# Editing a minibinder against an Aureimonas DUF4174 protein

The starting design is a helical minibinder of 85 residues, modelled against a site made largely of loops on a DUF4174 domain-containing protein from Aureimonas. Nothing here was made or tested in a lab: the structures and the effects on binding are all computed.

Target sequence: MANPLAAVRWEQRVLLLFGREPAIQEQMGKLAIDENGLIERRLLVLSVDATVETFAGQPPAMLPSATDLRRQFGVDADSFYTAVLVGLDGGEKWRSTEITAPETIFAVIDAMPMRRAGSEPPRQP

Starting binder: NPVLVSLADREKLERELKKRFPEAFAKNRELFEKAFESPEKFVAFFMGMMQSAKPPDKKGVMEVFGPIVDSSGNPKLQAAFSALF

The two are predicted to dock like this:
């Protein structure tokens, strides 16, 4: 399996929330406050513990396995919390082992030249 | 390694851009002529295309630019292109 996120490459950015349920729940609670901010940035948010689940965005028909995602992004199964931001090209852009304010994650996305240039299609063409 | 992108890939990129995005390519032809001198110049060409009046869409980026960068085998080009997204 070469790229577990191939199905969303060039369509959505991906925020992967690896770890234990309490930390994932805390992060998702913060993200839920600005649902429109997630939509505007085309952010697919996936929680990754024993299984992979979609919190926000447009999931592909088949979600990748937790094992494949951990292998691809180098995240240990026993990590309490690791967030990984994946760009439109499928490359890792940012990570943290700390619960992070959504504004910090959004700032990383907003600094991307493709985001700033307005070259992304409108959310609803 | 003096070659950023193989001659075959340069010709493929030119053909596809002229075919699919002729207005954007015509406006950025001078940048295209320099695009293979460095990763920075390639990215400048790409951004010029994306900022034109009729830019490549997502499928254009995925199908035309993506494979060229991937097949280049050049880590600096791949990193510079990746940083845009």
């Amino acid at each position: 399996m070469a790229n577990p996120l191939a199905a969303v490459r060039w369509e959505q950015r991906v925020l992967l929330l690896f770890g234990r349920e309490p930390a994932i729940q805390e992060q998702m609670g913060k993200l839920a406050i600005d649902e429109n901010g997630l939509i505007e940035r085309r952010l697919l948010v996936l929680s990754v513990d024993a299984t992979v689940e979609t919190f926000a965005g447009q999931p592909p028909a088949m979600l990748p396995s937790a094992t494949d995602l951990r292998r691809q992004f180098g995240v240990d199964a026993d990590s309490f919390y690791t967030a990984v931001l994946v760009g439109l090209d499928g490359g890792e852009k940012w990570r943290s082992t700390e619960i992070t304010a959504p504004e910090t994650i959004f700032a990383v996305i907003d600094a991307m030249p493709m985001r700033r240039a307005g070259s992304e299609p409108p959310r609803q063409p | 390694n003096p070659v950023l992108v193989s001659l075959a890939d340069r010709e493929k990129l030119e053909r596809e851009l002229k075919k699919r995005f002729p207005e954007a390519f015509a406006k950025n032809r001078e940048l295209f002529e320099k695009a293979f001198e460095s990763p920075e110049k390639f990215v400048a060409f790409f951004m010029g295309m994306m900022q034109s009046a009729k830019p490549p869409d997502k499928k254009g980026v995925m199908e035309v630019f993506g494979p060229i960068v991937d097949s280049s085998g050049n880590p600096k080009l791949q990193a510079a292109f990746s940083a845009l997204f």

The binder's last residue, Phe85, lies against the target's Trp10, Leu88, Asp89 and Met114. Just before it, in helix 5, Leu84 rests on target Pro113 and forms a backbone hydrogen bond with Met114, while Ser82 hydrogen-bonds to Asp89 and Lys93. From helix 3, the binder's Phe46, Met47 and Met50 cover target Pro113, Met114 and Ser119. From helix 4, Val61 and Met62 meet target Trp10, and Lys58 and Asp70 form salt bridges with target Glu11 and Arg9, respectively.

Each round edits the baseline, the best design up to that point, and is compared with it.

1. F46Y and L84W together are predicted to diminish binding. In the baseline, Phe46 lies against target Met114 and Leu84 against Pro113. With the edits, the binder has no reliably modelled position on the target. A hydroxyl on a nonpolar surface or a bulky indole in place of leucine could be responsible, and this round cannot separate them. Both edits are dropped.

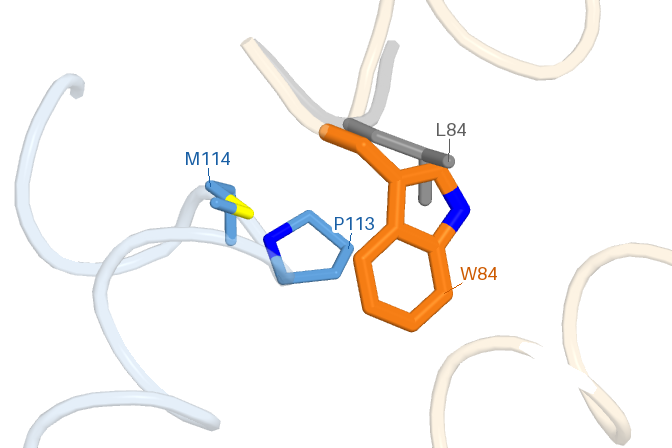
L84W beside target Pro113 and Met114, with the old side chain in gray, the new one in orange and target residues in blue. Here and below, any dashes link polar atoms that lie close in one sampled model; the text counts only contacts that most of the models share.

2. With F25A and P75A, predicted affinity rises sharply. Neither position, in helices 2 and 5 respectively, holds a steady contact with the target before or after. Elsewhere, the binder's Lys59 gains a salt bridge to target Glu11, and Lys58 is no longer near the like charge of target Arg42. Binder Met47 loosens from Pro113, and Val61 leaves Trp10. The effect is presumably indirect, perhaps because alanine suits a helix better than proline or because the helices settle differently without the phenyl ring. This design becomes the baseline.

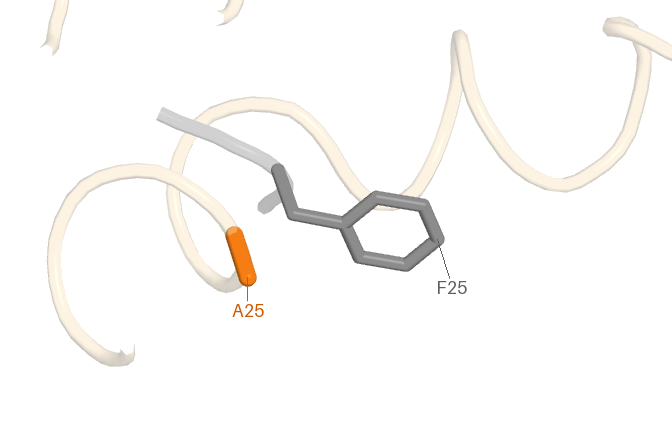
F25A, with no target residue near enough to be drawn.

3. For K58Q with F85W, the predicted effect is strongly negative. Lys58 has no steady partner in this baseline, whereas Gln58 hydrogen-bonds to target Arg42 and the backbone of Met114. Trp85 keeps the neighbours of Phe85 and adds a hydrogen bond involving the backbone at target Arg13. These added contacts do not explain the loss, and neither edit is kept.

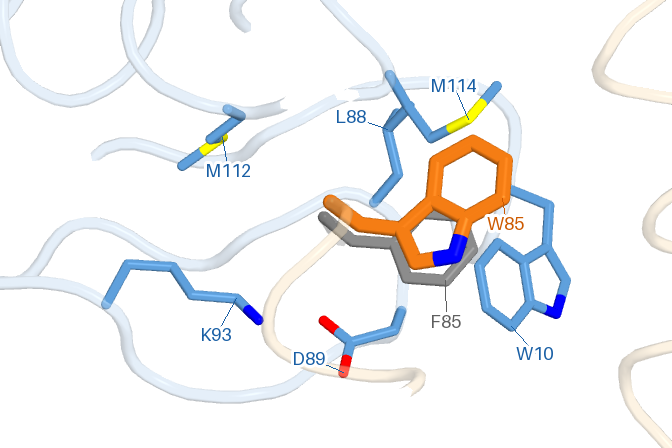
F85W among target Trp10, Leu88, Asp89, Lys93, Met112 and Met114.

4. A83I and L84F are predicted to diminish binding greatly. Ala83 only grazes target Pro113, while Leu84 sits against it and bonds to the Met114 backbone. With both side chains enlarged, the complex has no dependable arrangement. Crowding at the end of helix 5 is plausible, though β-branched isoleucine is also less suited to a helix than alanine. The baseline stands.

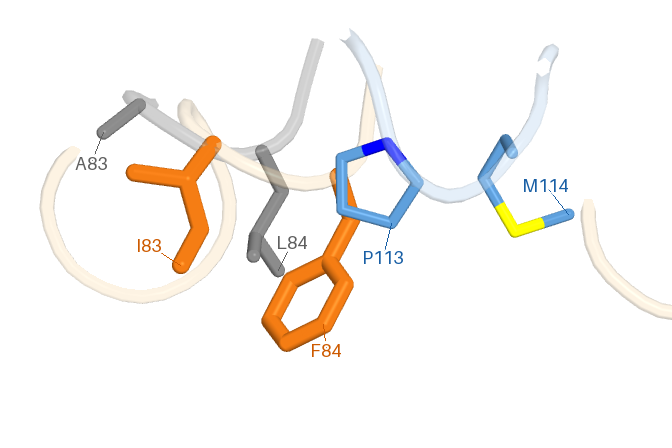
L84F and A83I next to target Pro113 and Met114.

5. Predicted affinity falls steeply with M47F. Met47, in helix 3, makes only light contact with target Pro113, Met114 and Ala117, and the phenylalanine variant cannot be placed with confidence. A light contact need not mean spare room: flexible methionine may fit where a rigid ring cannot. Met47 stays.

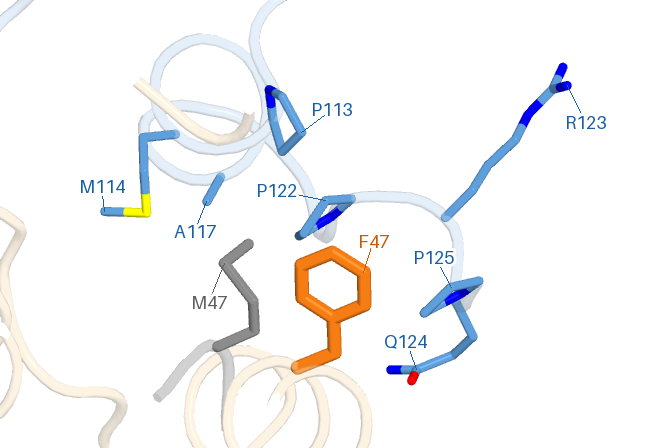
M47F near target Pro113, Met114, Ala117 and Pro122 to Pro125.

6. L84Y has a large negative predicted effect. Leucine's contacts with target Pro113 and Met114 give way to an uncertain placement of the whole binder, as in both earlier rounds with an aromatic residue here. This time the edit is alone, which suggests that a ring at position 84 is too bulky to sit on Pro113 while the backbones pair. Leu84 is retained.

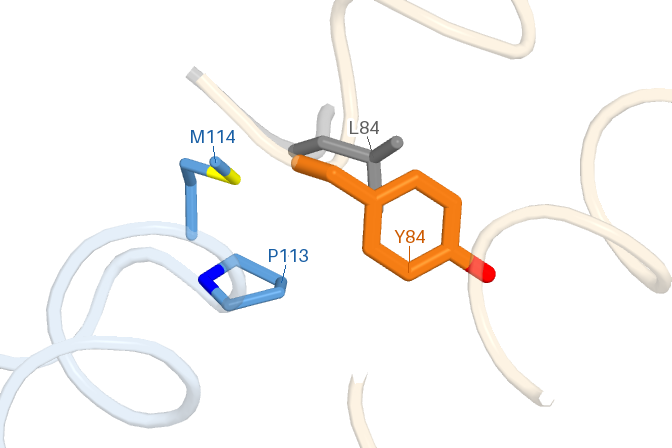
L84Y beside target Pro113 and Met114.

7. P56E and S71N are predicted to boost binding. Both lie in helix 4, and neither the old nor the new side chains touch the target steadily. The only reported change at the interface is the loss of the backbone hydrogen bond between binder Phe85 and target Leu88, so the contacts do not account for the gain. An effect on the shape or stability of helix 4 is possible. Both edits enter the baseline.

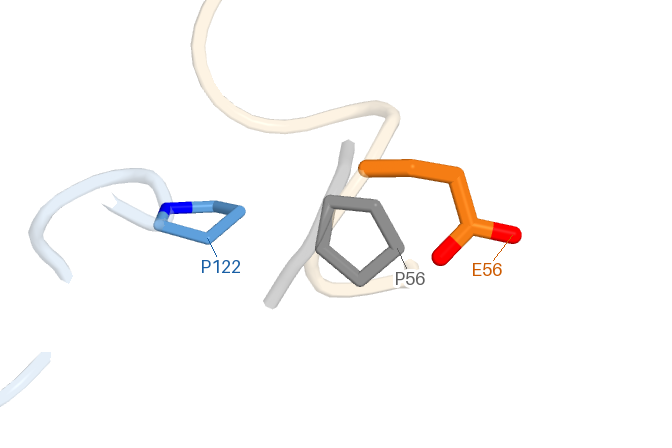
P56E, with target Pro122 nearby.

8. F81N makes predicted affinity fall sharply. Phe81, in helix 5, just brushes target Trp10, and Asn81 has no steady contact. Binder Phe46 also loses target Met114, although Leu84 now leans on that residue and Phe85 regains its backbone bond to Leu88. The ring may support the nonpolar cluster around Trp10, or the binder's own core, in a way a polar side chain cannot. The edit is discarded.

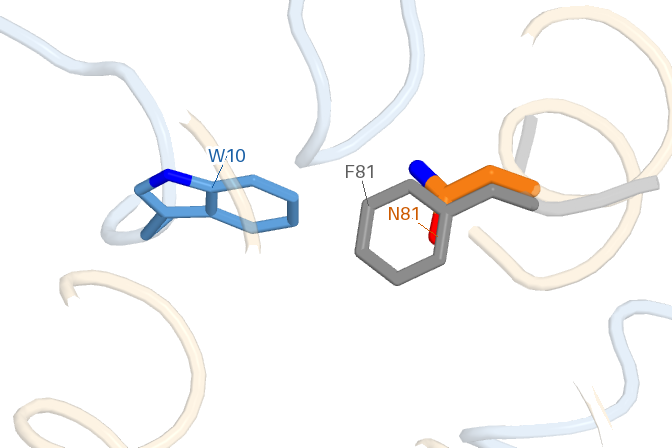
F81N next to target Trp10.

9. The predicted effect of D70K with A83V is strongly negative. Asp70 forms a salt bridge with target Arg9, while Lys70 carries the same charge as the arginine and finds no partner. Val83 grazes target Pro113 much as alanine does, and binder Met50 loses Ser119. The charge reversal is an obvious suspect, but this is also another loss with a β-branched residue at position 83. Neither edit is carried forward.

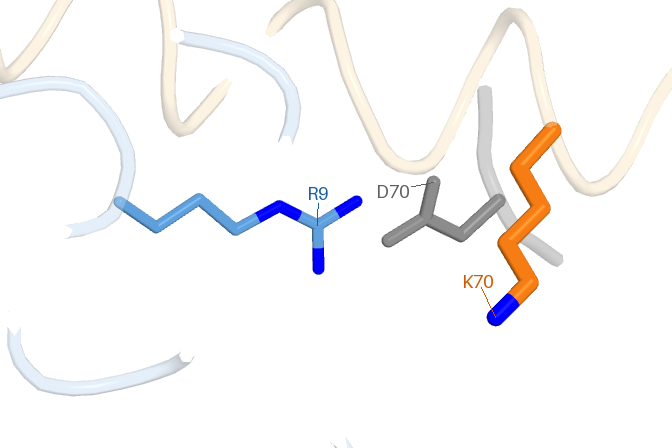
D70K near target Arg9.

10. K59L leaves predicted affinity about the same. Lys59 gives up its salt bridge with target Glu11, and Leu59 lies against both Glu11 and Trp10. Elsewhere, binder Phe46 loses Met114 and Phe85 regains its backbone bond to Leu88. Nonpolar contact with the tryptophan may offset the lost charge pair. With no gain, the baseline keeps Lys59.

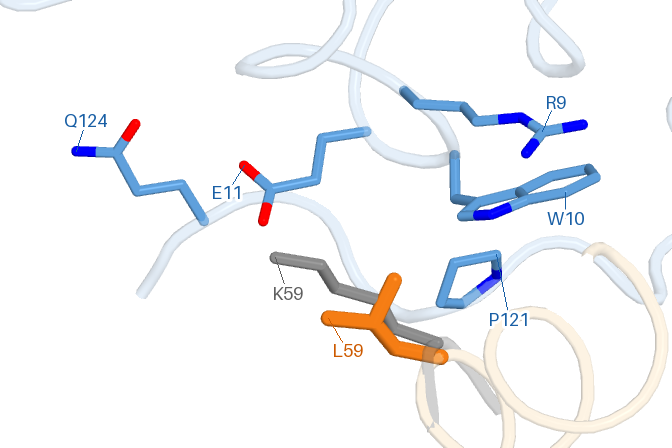
K59L among target Arg9, Trp10, Glu11, Pro121 and Gln124.

11. M62F and F81K together are predicted to diminish binding severely. In the baseline, Met62 lies against target Trp10 and Pro121, and Phe81 brushes Trp10. The variant has no reliable bound position. A charge at position 81 may disrupt the nonpolar cluster, in keeping with round 8, and a ring at position 62 may add crowding. Both are rejected.

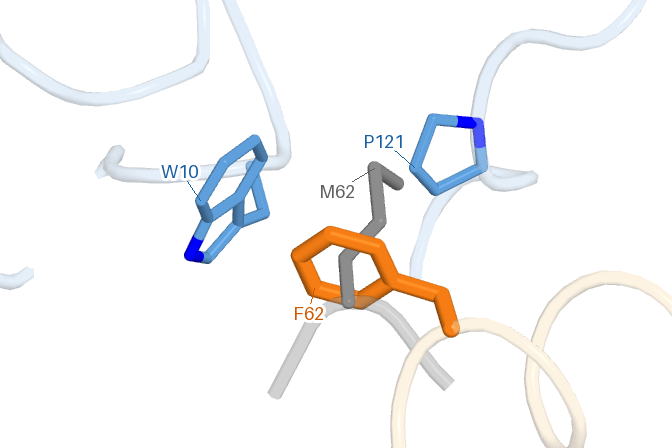
M62F beside target Trp10 and Pro121.

12. Predicted affinity rises with K12R. This helix 1 position has no steady target contact as either lysine or arginine, and the charge is unchanged. The contacts offer no explanation, although arginine could stabilize the binder's own fold. Arg12 joins the baseline.

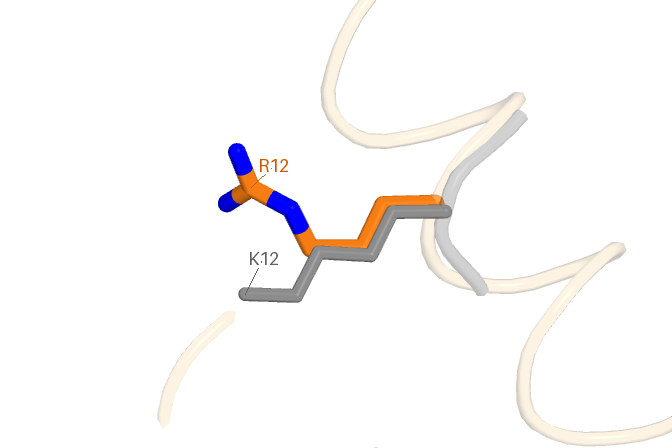
K12R, with no target residue close enough to show.

13. D9G with K41G has a negative predicted effect. These positions, in binder helices 1 and 3, make no steady target contact before or after. Binder Phe81 loses target Trp10, while Met47 settles on Met114 and Phe85 recovers its backbone bond to Leu88. Glycine tends to loosen helices, which may weaken the scaffold behind the interface. The baseline is unchanged.

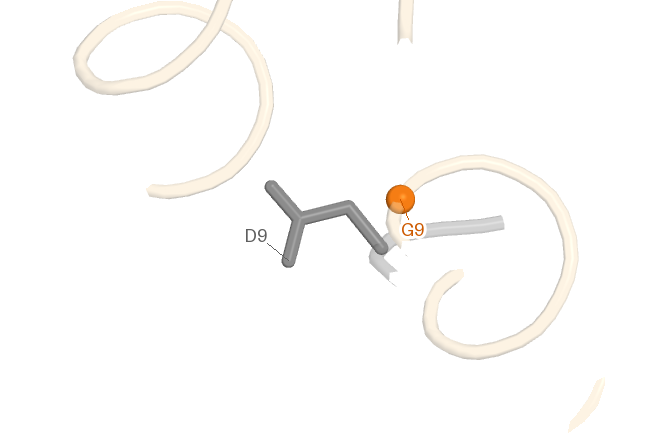
D9G, with no target residue within drawing range.

14. K59M and S82N are predicted to diminish binding greatly. Met59 touches target Glu11 but cannot form lysine's salt bridge. Asn82 keeps the backbone hydrogen bond with target Lys93 and rests on Asp89, but loses serine's other hydrogen bonds to both. Since leucine is tolerated at position 59, suspicion falls more on S82N, although methionine lacks leucine's contact with Trp10 and may share the blame. Both edits are dropped.

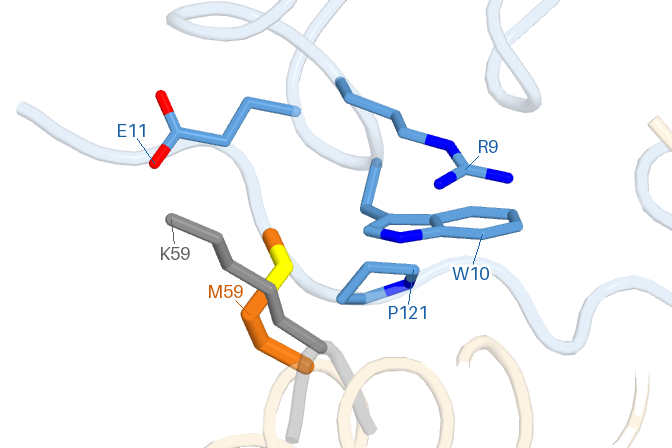
K59M near target Arg9, Trp10, Glu11 and Pro121.

15. With K58L and M62V, predicted affinity falls a long way. Lys58 now lies along target Ser119 and Pro121, whereas Leu58 meets Ser119 and Pro122, and binder Pro55 loses its own contact with Pro122. Val62 still reaches target Trp10 and Pro121. The shorter, branched side chains may fit this target loop less well, but their effects cannot be separated. Neither is kept.

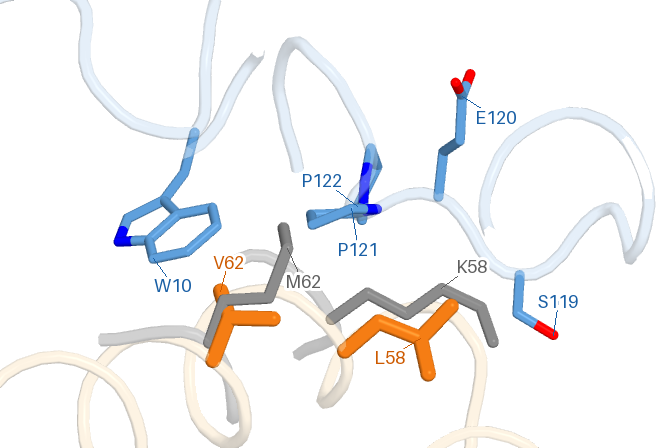
K58L and M62V among target Trp10, Ser119, Glu120, Pro121 and Pro122.

16. The predicted effect of E63N is strongly negative. Glu63, in helix 4, lies against target Trp10, which the shorter Asn63 hardly reaches. Target Met114 also loses binder Phe46 while gaining Met47 and Met50. Glutamate's longer chain probably helps cover the tryptophan, though its charge and greater preference for helices may matter too. Glu63 stays.

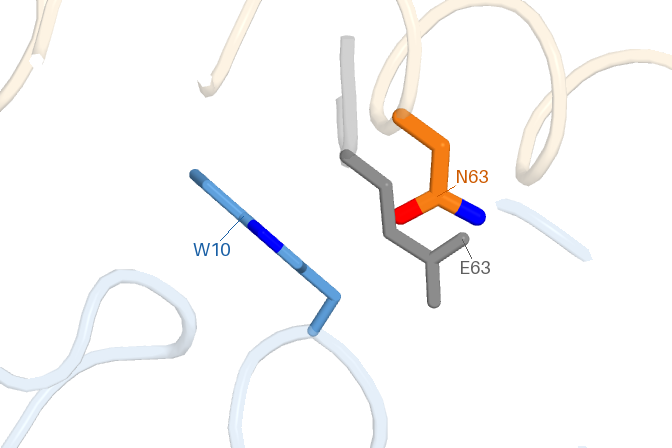
E63N beside target Trp10.

The best design is the baseline set in round 12, carrying K12R, F25A, P56E, S71N and P75A. Its interface is modelled with confidence, and its predicted binding is far better than the starting design's, although none of the edited positions steadily touches the target.

Final binder: NPVLVSLADRERLERELKKRFPEAAAKNRELFEKAFESPEKFVAFFMGMMQSAKPEDKKGVMEVFGPIVDNSGNAKLQAAFSALF

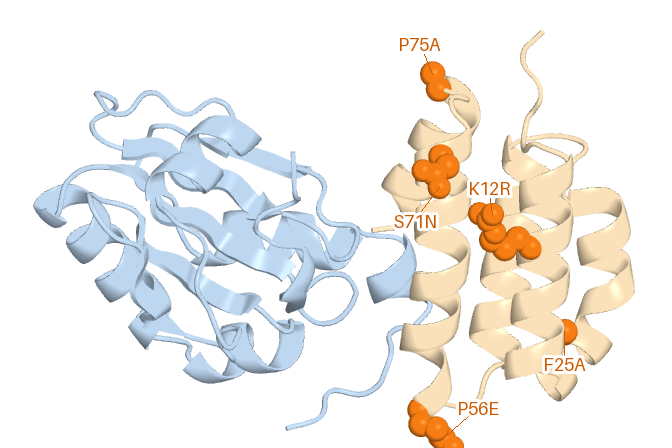
The final complex, with the target in pale blue, the binder in pale orange and the side chains that differ from the start as orange spheres.

The predictions favor a binder that surrounds target Trp10 with Met62, Phe81, Phe85 and the long side chain of Glu63, and covers target Pro113 and Met114 with Phe46, Leu84 and Phe85. Binder Met50, Pro55 and Lys58 line the target loop from Ser119 to Pro122. The favored polar partners are a small hydroxyl at position 82 for target Asp89 and Lys93, and an acid at position 70 for target Arg9, though both were only changed alongside other edits. Position 59, by target Glu11, accepts lysine or leucine.

The clearest things to avoid are an aromatic ring at position 47 or 84, a polar replacement for Phe81, and shortening Glu63 to asparagine. Paired edits also caution against β-branched residues at position 83, replacing Lys58 or Met62, and putting glycine in the helices. Overall, the predictions favor keeping the contacting side chains and refining the helices that carry them.